# Minibinder variants against a bacterial XRE family regulator

The target was a bacterial XRE family transcriptional regulator with a cupin sensor.

Target sequence: MEKDFGVEVRRLRQERQLTLEELAQLSGVSRAALSKIERGERNPSLHYALQIAEALGRPLSELVGYRPTTSTVVRGDQVSRMVDEDTGTVREALLEPVPGTEIIRYTLPPGGAPAAFRPHPPGTQESFVVLSGTLRVTSGETTVDLRAGDAAVLPADRTHRFDNPGATETVMLLVVLRPRT

Starting binder sequence: LREAIEDFQRALSEVMGGRQLERMQRDLFDTPPVEAARSGTSPFPRFRVIDPRGEFSLAAQIRELARRLRRAKNLGDFLAVIRELRNALRFG

Co-folded model of the target and the binder:
């Protein structure tokens, strides 16, 4: 994955109106090292990256949210399948094209009903795209029924669940969208 | 499974601290348990992982992730482990 950690560090430092010296004092990383990191002349160690993220008051994951410059292909026969032995639900994590965005394929047998999911961080949304079968989605107090070809977006920062009330297998895509703040 | 998750949490605290540790733990683990169809008390479904390398339990995957976390030498290795753990723990 192409990362421009230094570009993000500079952007966030300037957004907070901090000089390199001020960030150096806050992070404990020397001014010279910070300058080289910001210019892309040096990749930071994990230790330095953590210190810089802490000083900027931002999650480390936010500092590495650069889009790749090349194409990425995930081959279906190379995807791990997570099989829930109690419900028969199959989960395949396909892509994380950028930090905070996940694309997951779910396959639910007839009547399949995985356990309800814990609330995600505030502002998280999930989109459901039904490729075959039927899907019932509940988010908080809202319940929607989807058929093949339907799509929906619901908040995921509250208790949520989905299940297949139908008599045939359901295949659907789940797109998780997390805010970057 | 619980023991594997606790081992990962220990590994995480070995490689980071302060606010970054608190944020990471909240992002990965700080979600209340929710009622499950079968019992309502466990926050983690029983998973079997199937991929080109074979079949293994979710607990085994998490233990391997903890080992990789402890050996991470750079930001890229660390982020790969975190991404894989998030995928393993998130079911919806």
């Amino acid at each position: 994955m192409e990362k421009d950690f230094g570009v993000e560090v500079r952007r966030l430092r300037q957004e907070r109106q901090l000089t390199l010296e001020e960030l150096a004092q806050l992070s404990g990383v020397s001014r010279a090292a910070l300058s080289k990191i910001e210019r892309g002349e040096r990749n930071p160690s994990l230790h330095y990256a953590l210190q810089i993220a802490e000083a900027l008051g931002r999650p480390l994951s936010e500092l590495v949210g650069y889009r790749p410059t090349t194409s990425t292909v995930v081959r279906g026969d190379q995807v791990s399948r997570m099989v829930d032995e109690d419900t028969g639900t199959v989960r395949e994590a396909l892509l994380e094209p950028v930090p905070g965005t996940e694309i997951i394929r779910y396959t639910l047998p007839p009547g399949g009903a995985p356990a309800a999911f814990r609330p995600h961080p505030p502002g998280t949304q999930e989109s459901f795209v039904v490729l075959s079968g039927t899907l019932r989605v509940t988010s908080g107090e809202t319940t929607v029924d989807l058929r093949a070809g339907d799509a929906a977006v619901l908040p995921a920062d509250r208790t949520h669940r989905f299940d297949n009330p139908g008599a045939t297998e359901t295949v659907m895509l789940l797109v998780v969208l997390r805010p970057r703040t | 499974l619980r023991e594997a998750i606790e081992d990962f949490q220990r590994a995480l605290s070995e490689v980071m601290g302060g606010r970054q540790l608190e944020r990471m733990q909240r992002d990965l683990f700080d979600t209340p348990p929710v009622e499950a169809a079968r019992s309502g008390t466990s926050p983690f479904p029983r998973f079997r992982v199937i991929d080109p390398r074979g079949e293994f339990s979710l607990a085994a995957q998490i233990r391997e992730l903890a080992r990789r976390l402890r050996r991470a030498k750079n930001l890229g290795d660390f982020l790969a482990v975190i991404r894989e753990l998030r995928n393993a723990l998130r079911f919806g």

All structures and binding outcomes described here were predicted by computation, not measured.

Step 1. Asn87Arg put a long, positive side chain into the binder's fifth helix. The starting design had no reliable placement on the target, so no partners could be assigned to Asn87. With this swap, recognition of the target was predicted to continue essentially unaltered. The variant could not be placed reliably either, leaving no contacts to interpret. The starting design remained the parent, the design on which further swaps were made.

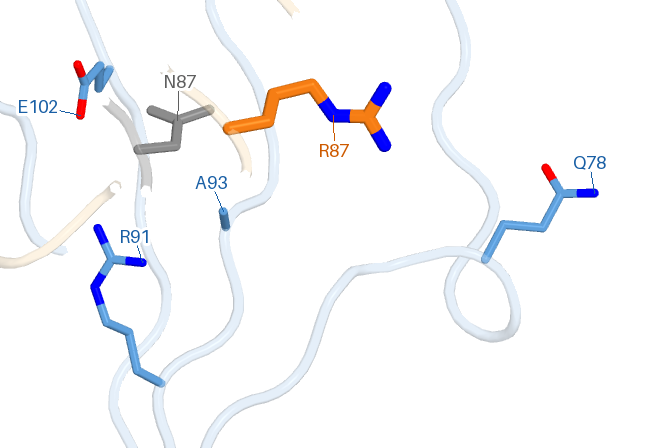
Asn87Arg, with the old side chain in gray, the new one in orange, and target Gln78, Arg91, Ala93 and Glu102 in blue. Only one of the repeated predictions is pictured each time, with dashes for its possible hydrogen bonds; the description keeps to bonds found in a majority of the models.

Step 2. Arg23Glu + Pro33Glu introduced acidic residues into the binder's second and third helices, where the old residues' contacts were likewise unknown. The variant was expected to associate more readily than the parent, and it became the new parent. In the modelled complex, Glu23 rested against target Pro59 and Glu33 grazed target His120. These light contacts hardly explained the gain. Removing a proline may have steadied the third helix, or the shift in charge may have helped, but this step could not separate the swaps.

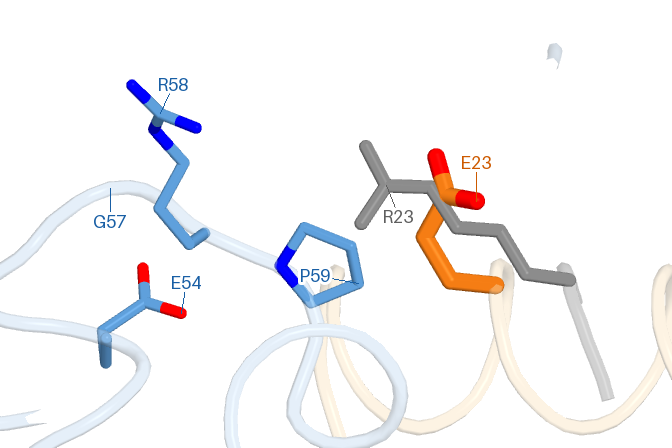
Arg23Glu beside target Glu54, Gly57, Arg58 and Pro59.

Step 3. Leu58Thr, in the binder's fourth helix, replaced a leucine that lay against target Met82. The prediction marked it as probably a neutral change, and the parent stayed. The shorter, more polar threonine only brushed Met82, while binder Pro43 gained contact with target Ala115. The leucine's hydrophobic contact seemed to contribute little.

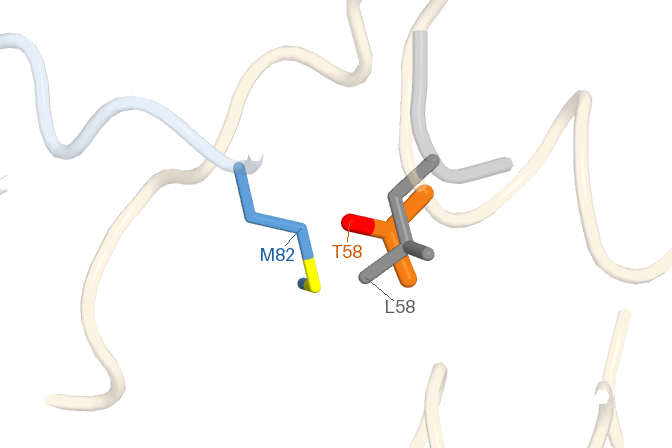
Leu58Thr with target Met82.

Step 4. Gln61Tyr changed another residue of the binder's fourth helix, one with no persistent target contact. Recognition of the target was predicted to improve, and the swap was carried forward. Tyr61 hydrogen-bonded to target Ser80. Elsewhere, salt bridges formed from binder Arg19 to target Glu54 and from binder Arg86 to target Glu96, while binder Asp51 left target Ser80 and binder Leu58 left target Met82. Tyrosine's longer reach may have helped, although the benefit could also have come from this wider rearrangement.

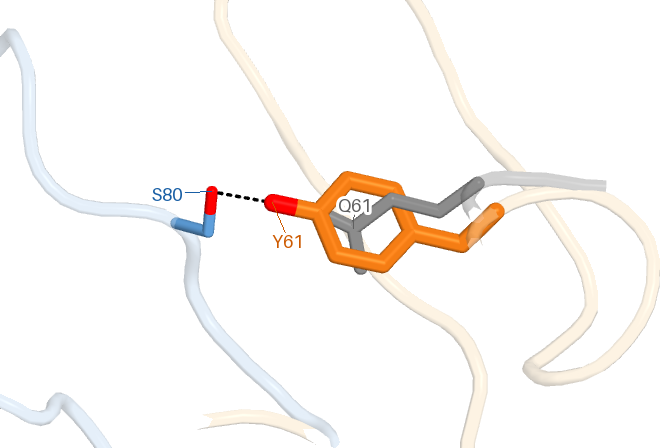
Gln61Tyr with target Ser80.

Step 5. Phe47Gln removed an aromatic ring from the binder's strand, where it had lain across target Met82, Val83 and Asp84. The variant was computed to associate far more readily than the parent and took its place. Gln47 formed a hydrogen bond with target Arg91. The binder's third helix also engaged, bringing Pro32 against target His120, and Glu35 and Ala36 against target Arg118. An amide can accept a hydrogen bond from arginine, and it probably suited this partly polar site better than the bulky ring, letting nearby parts of the binder settle.

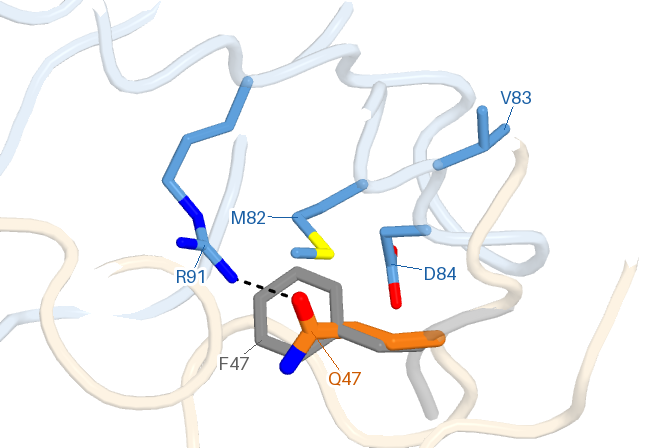
Phe47Gln among target Met82, Val83, Asp84 and Arg91.

Step 6. Phe44Arg altered a binder loop residue that had nestled among target Asp84, Thr89, Tyr106, Pro114 and Phe117. The result was a predicted far worse binder, and the swap was dropped. Arg44 held no lasting contact with the target, and the third-helix contacts gained in step 5 disappeared. The phenyl ring probably anchored this region in a largely aromatic and nonpolar pocket, where a charged group would be costly to bury.

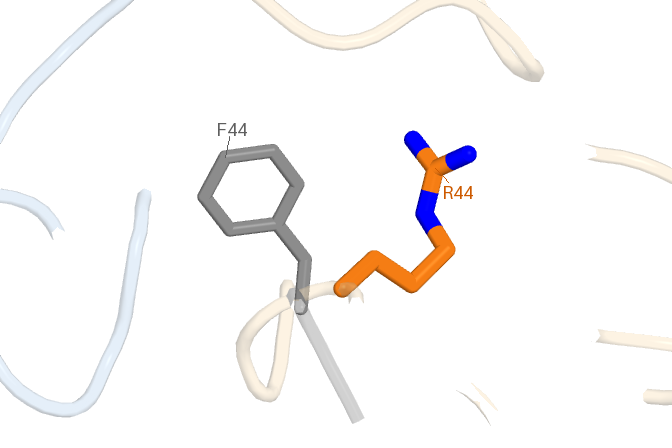
Phe44Arg, with the old binder laid onto the new pose and no target residue close enough to draw.

Step 7. Leu75Val shortened a side chain in the binder's fifth helix that touched target Phe5, Pro44, Ala49, Leu60 and Val64; the leucine also shared a backbone hydrogen bond with Pro44. Modelled recognition stayed about the same, so the parent was kept. Val75 touched target Leu46 instead, and binder Gln20 shifted from target Leu50 and Pro59 toward Ala53 and Glu54. Binder Glu23 also left Pro59. This broad hydrophobic patch apparently accommodated either aliphatic residue through local adjustment.

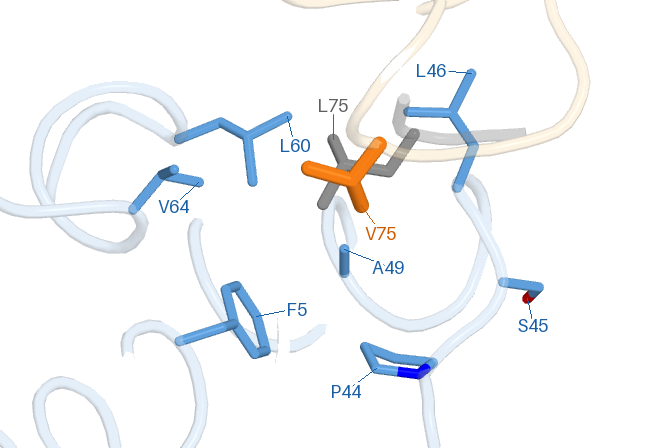
Leu75Val with target Phe5, Pro44, Ser45, Leu46, Ala49, Leu60 and Val64.

Step 8. Met16Tyr + Pro43Tyr enlarged two binder loop residues. Met16 had contacted target Leu50, and Pro43 had sat against target Pro114, Ala115 and Phe117. The variant was predicted to associate far less readily than the parent and was set aside. Tyr16 still met Leu50, while Tyr43 lay against target Phe117 and Arg118 and hydrogen-bonded to the latter's backbone. The third-helix contacts from step 5 were lost. Tyr43 may have displaced that helix or loosened a loop that proline had kept rigid, but a cost from Tyr16 could not be excluded.

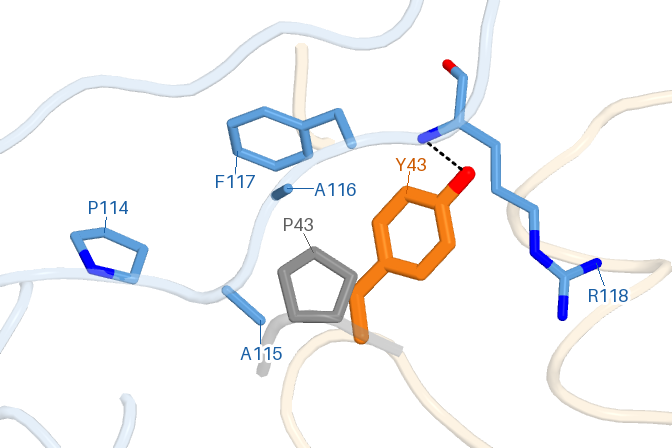
Pro43Tyr alongside target Pro114, Ala115, Ala116, Phe117 and Arg118.

Step 9. Phe91Trp enlarged a ring near the binder's C-terminus. Phe91 had leaned on target Arg91 and Phe117, with its backbone hydrogen-bonded to target Tyr106. The computed verdict was a probably neutral change, and the parent stood. Trp91 preserved all these interactions. Binder Thr41 gained a hydrogen bond to target Arg118 as binder Ala36 lost touch with it, and binder Gly76 lost its bond to target Glu2. The site seemed to accept either ring without rewarding the extra bulk.

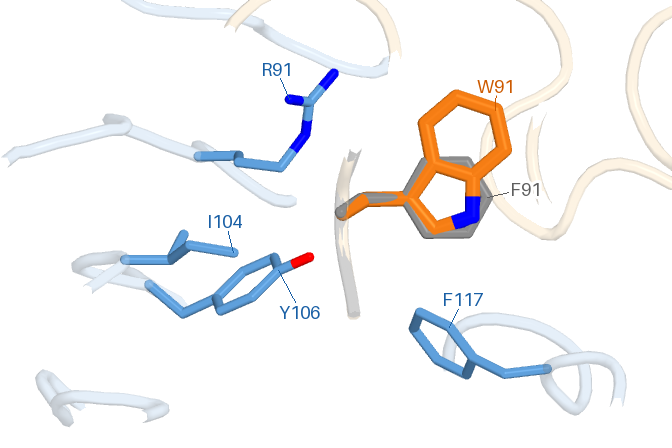
Phe91Trp with target Arg91, Ile104, Tyr106 and Phe117.

Step 10. Glu23Tyr replaced the glutamate in the binder's second helix that rested on target Pro59. With tyrosine there, recognition was expected to remain much as before, and the swap was not kept. Tyr23 covered target Arg58 as well as Pro59, while a few contacts shifted elsewhere, including the loss of a backbone hydrogen bond from binder Arg46 to target Asp84. Covering more of this target loop apparently offered no net advantage.

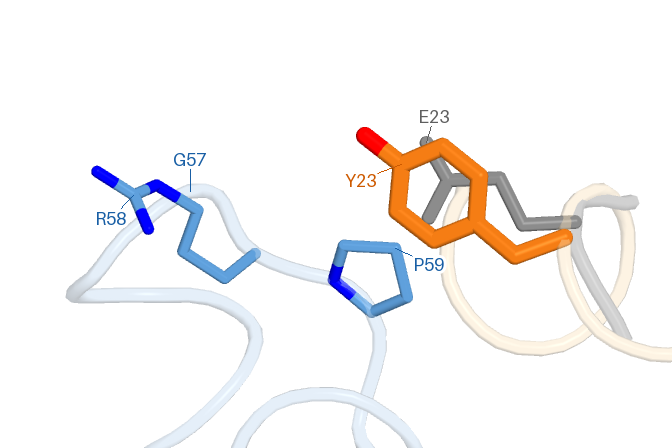
Glu23Tyr next to target Gly57, Arg58 and Pro59.

Step 11. Pro32Asp + Arg46Ile changed the binder's third helix and the loop leading into its strand. Pro32 had touched target Arg118, Pro119 and His120. Arg46 had formed salt bridges with target Glu85 and Asp86, and backbone hydrogen bonds with Asp84 and Glu85. The variant was modelled as associating far less readily than the parent, and neither swap was retained. Asp32 kept only Arg118, and Ile46 moved to target Met82 and Val83. Binder Gln47 now paired its backbone with Val83, suggesting that the strand had slipped in register, and binder Glu35 and Ala36 left Arg118. Losing a positive charge beside the acidic loop, losing the proline's fit, or both could have been responsible.

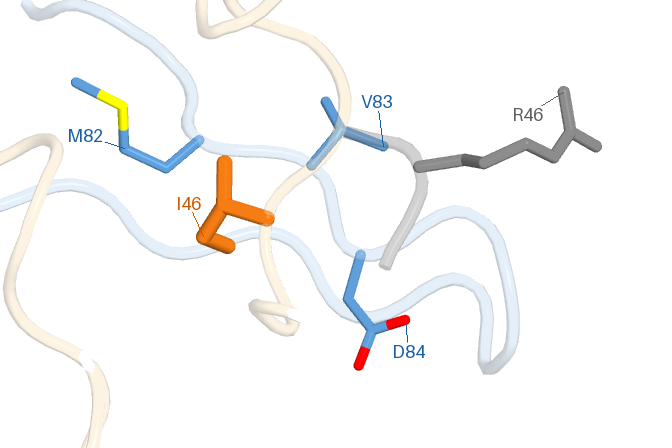
Arg46Ile with target Met82, Val83 and Asp84, the old binder laid onto the new pose.

Step 12. Gln47Arg placed a positive charge on the binder's strand, where glutamine had hydrogen-bonded to target Arg91. It was predicted to give a far worse binder, so Gln47 stayed. Arg47 contacted target Met82 and formed a salt bridge with target Asp84, and binder Asn87 picked up a hydrogen bond to Arg91. However, binder Pro32, Glu35 and Pro43 lost target His120, Arg118 and Pro114, respectively. Like phenylalanine, arginine is large and a poor hydrogen-bond partner for another arginine, which may explain why both fared so much worse than glutamine.

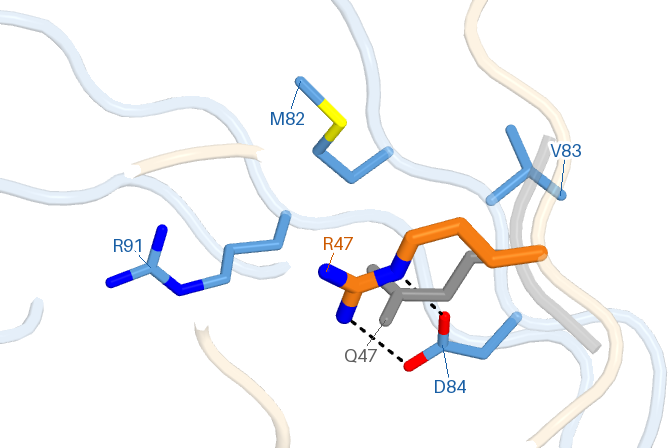
Gln47Arg among target Met82, Val83, Asp84 and Arg91.

Step 13. Glu35Gln neutralized a residue of the binder's third helix that lay against target Arg118. Predicted recognition was about the same, and the parent was retained. Gln35 made the same contact, suggesting that the negative charge mattered little despite the neighboring arginine.

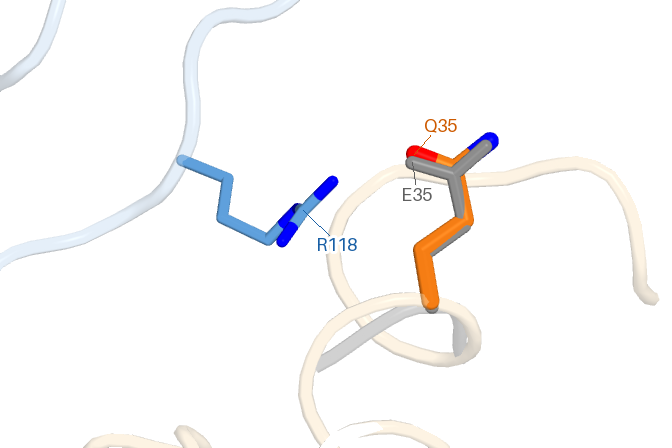
Glu35Gln with target Arg118.

Step 14. Arg46Lys exchanged the binder loop arginine that bridged to target Glu85 and Asp86 for another basic residue. The variant was expected to associate about as readily as the parent and was not adopted. Lys46 lost the salt bridges but kept the backbone hydrogen bonds to target Asp84 and Glu85 and still touched Asp86; binder Thr41 gained a bond to target Arg118. Set beside step 11, this suggested that backbone alignment, perhaps aided by a positive charge, mattered more than the particular salt bridges.

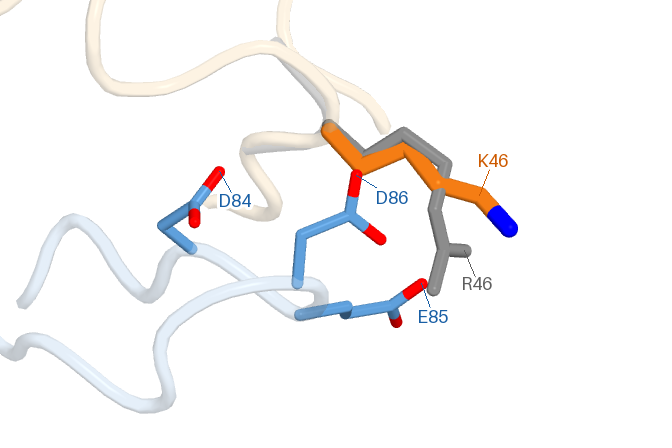
Arg46Lys beside target Asp84, Glu85 and Asp86.

Step 15. Glu23Arg restored the starting residue in the binder's second helix, where glutamate touched target Pro59. The prediction indicated a probably neutral change, and the parent kept Glu23. Arg23 also rested on Pro59. Since glutamate, tyrosine and arginine all served similarly, Pro33Glu was the likelier source of the gain in step 2, although this reversal was made in a later background.

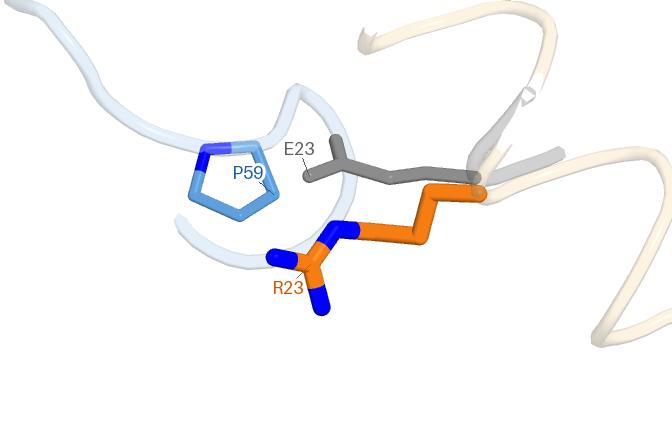
Glu23Arg with target Pro59.

The best design overall was the parent established in step 5, carrying Arg23Glu + Pro33Glu + Phe47Gln + Gln61Tyr. It was predicted to bind far better than the start, with a confidently modelled interface.

Final binder sequence: LREAIEDFQRALSEVMGGRQLEEMQRDLFDTPEVEAARSGTSPFPRQRVIDPRGEFSLAAYIRELARRLRRAKNLGDFLAVIRELRNALRFG

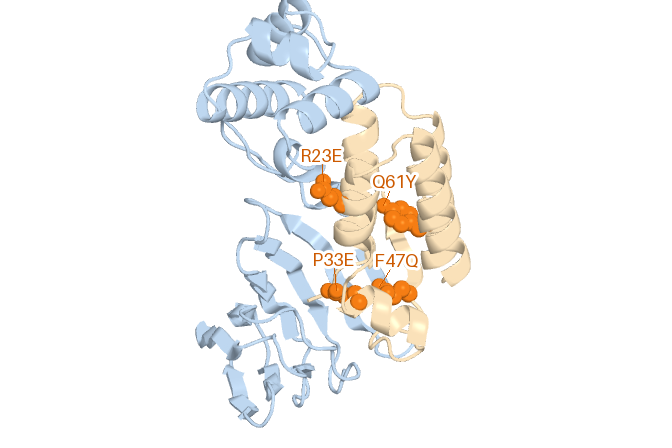
The whole final complex, with the target in pale blue, the binder in pale orange and the side chains that differ from the start as orange spheres.

The predictions favored a binder that paired its backbone, through Arg46, Arg48 and Ile50, with the target stretch from Arg81 to Glu85. Along this segment they favored a neutral amide at binder position 47, facing target Arg91, and accepted either arginine or lysine at 46. Aromatic residues at binder positions 44 and 91 occupied the surface around target Tyr106 and Phe117, with phenylalanine or tryptophan serving at 91. Binder Val15, Met16, Leu75, Phe78 and Leu79 covered the target's hydrophobic helical face, where valine was also tolerated at 75. Tyrosine at binder position 61 and probably glutamate at 33 helped, although neither was among the final model's steady contacts. Binder positions 23, 35 and 58 were indifferent to the swaps tried.

The predictions disfavored arginine at binder position 44, phenylalanine or arginine at 47, and the pairs Met16Tyr + Pro43Tyr and Pro32Asp + Arg46Ile. Every large predicted loss coincided with the binder's third helix losing contacts along target Arg118 to His120, so the models favored keeping that helix seated over adding an isolated salt bridge or hydrogen bond nearby.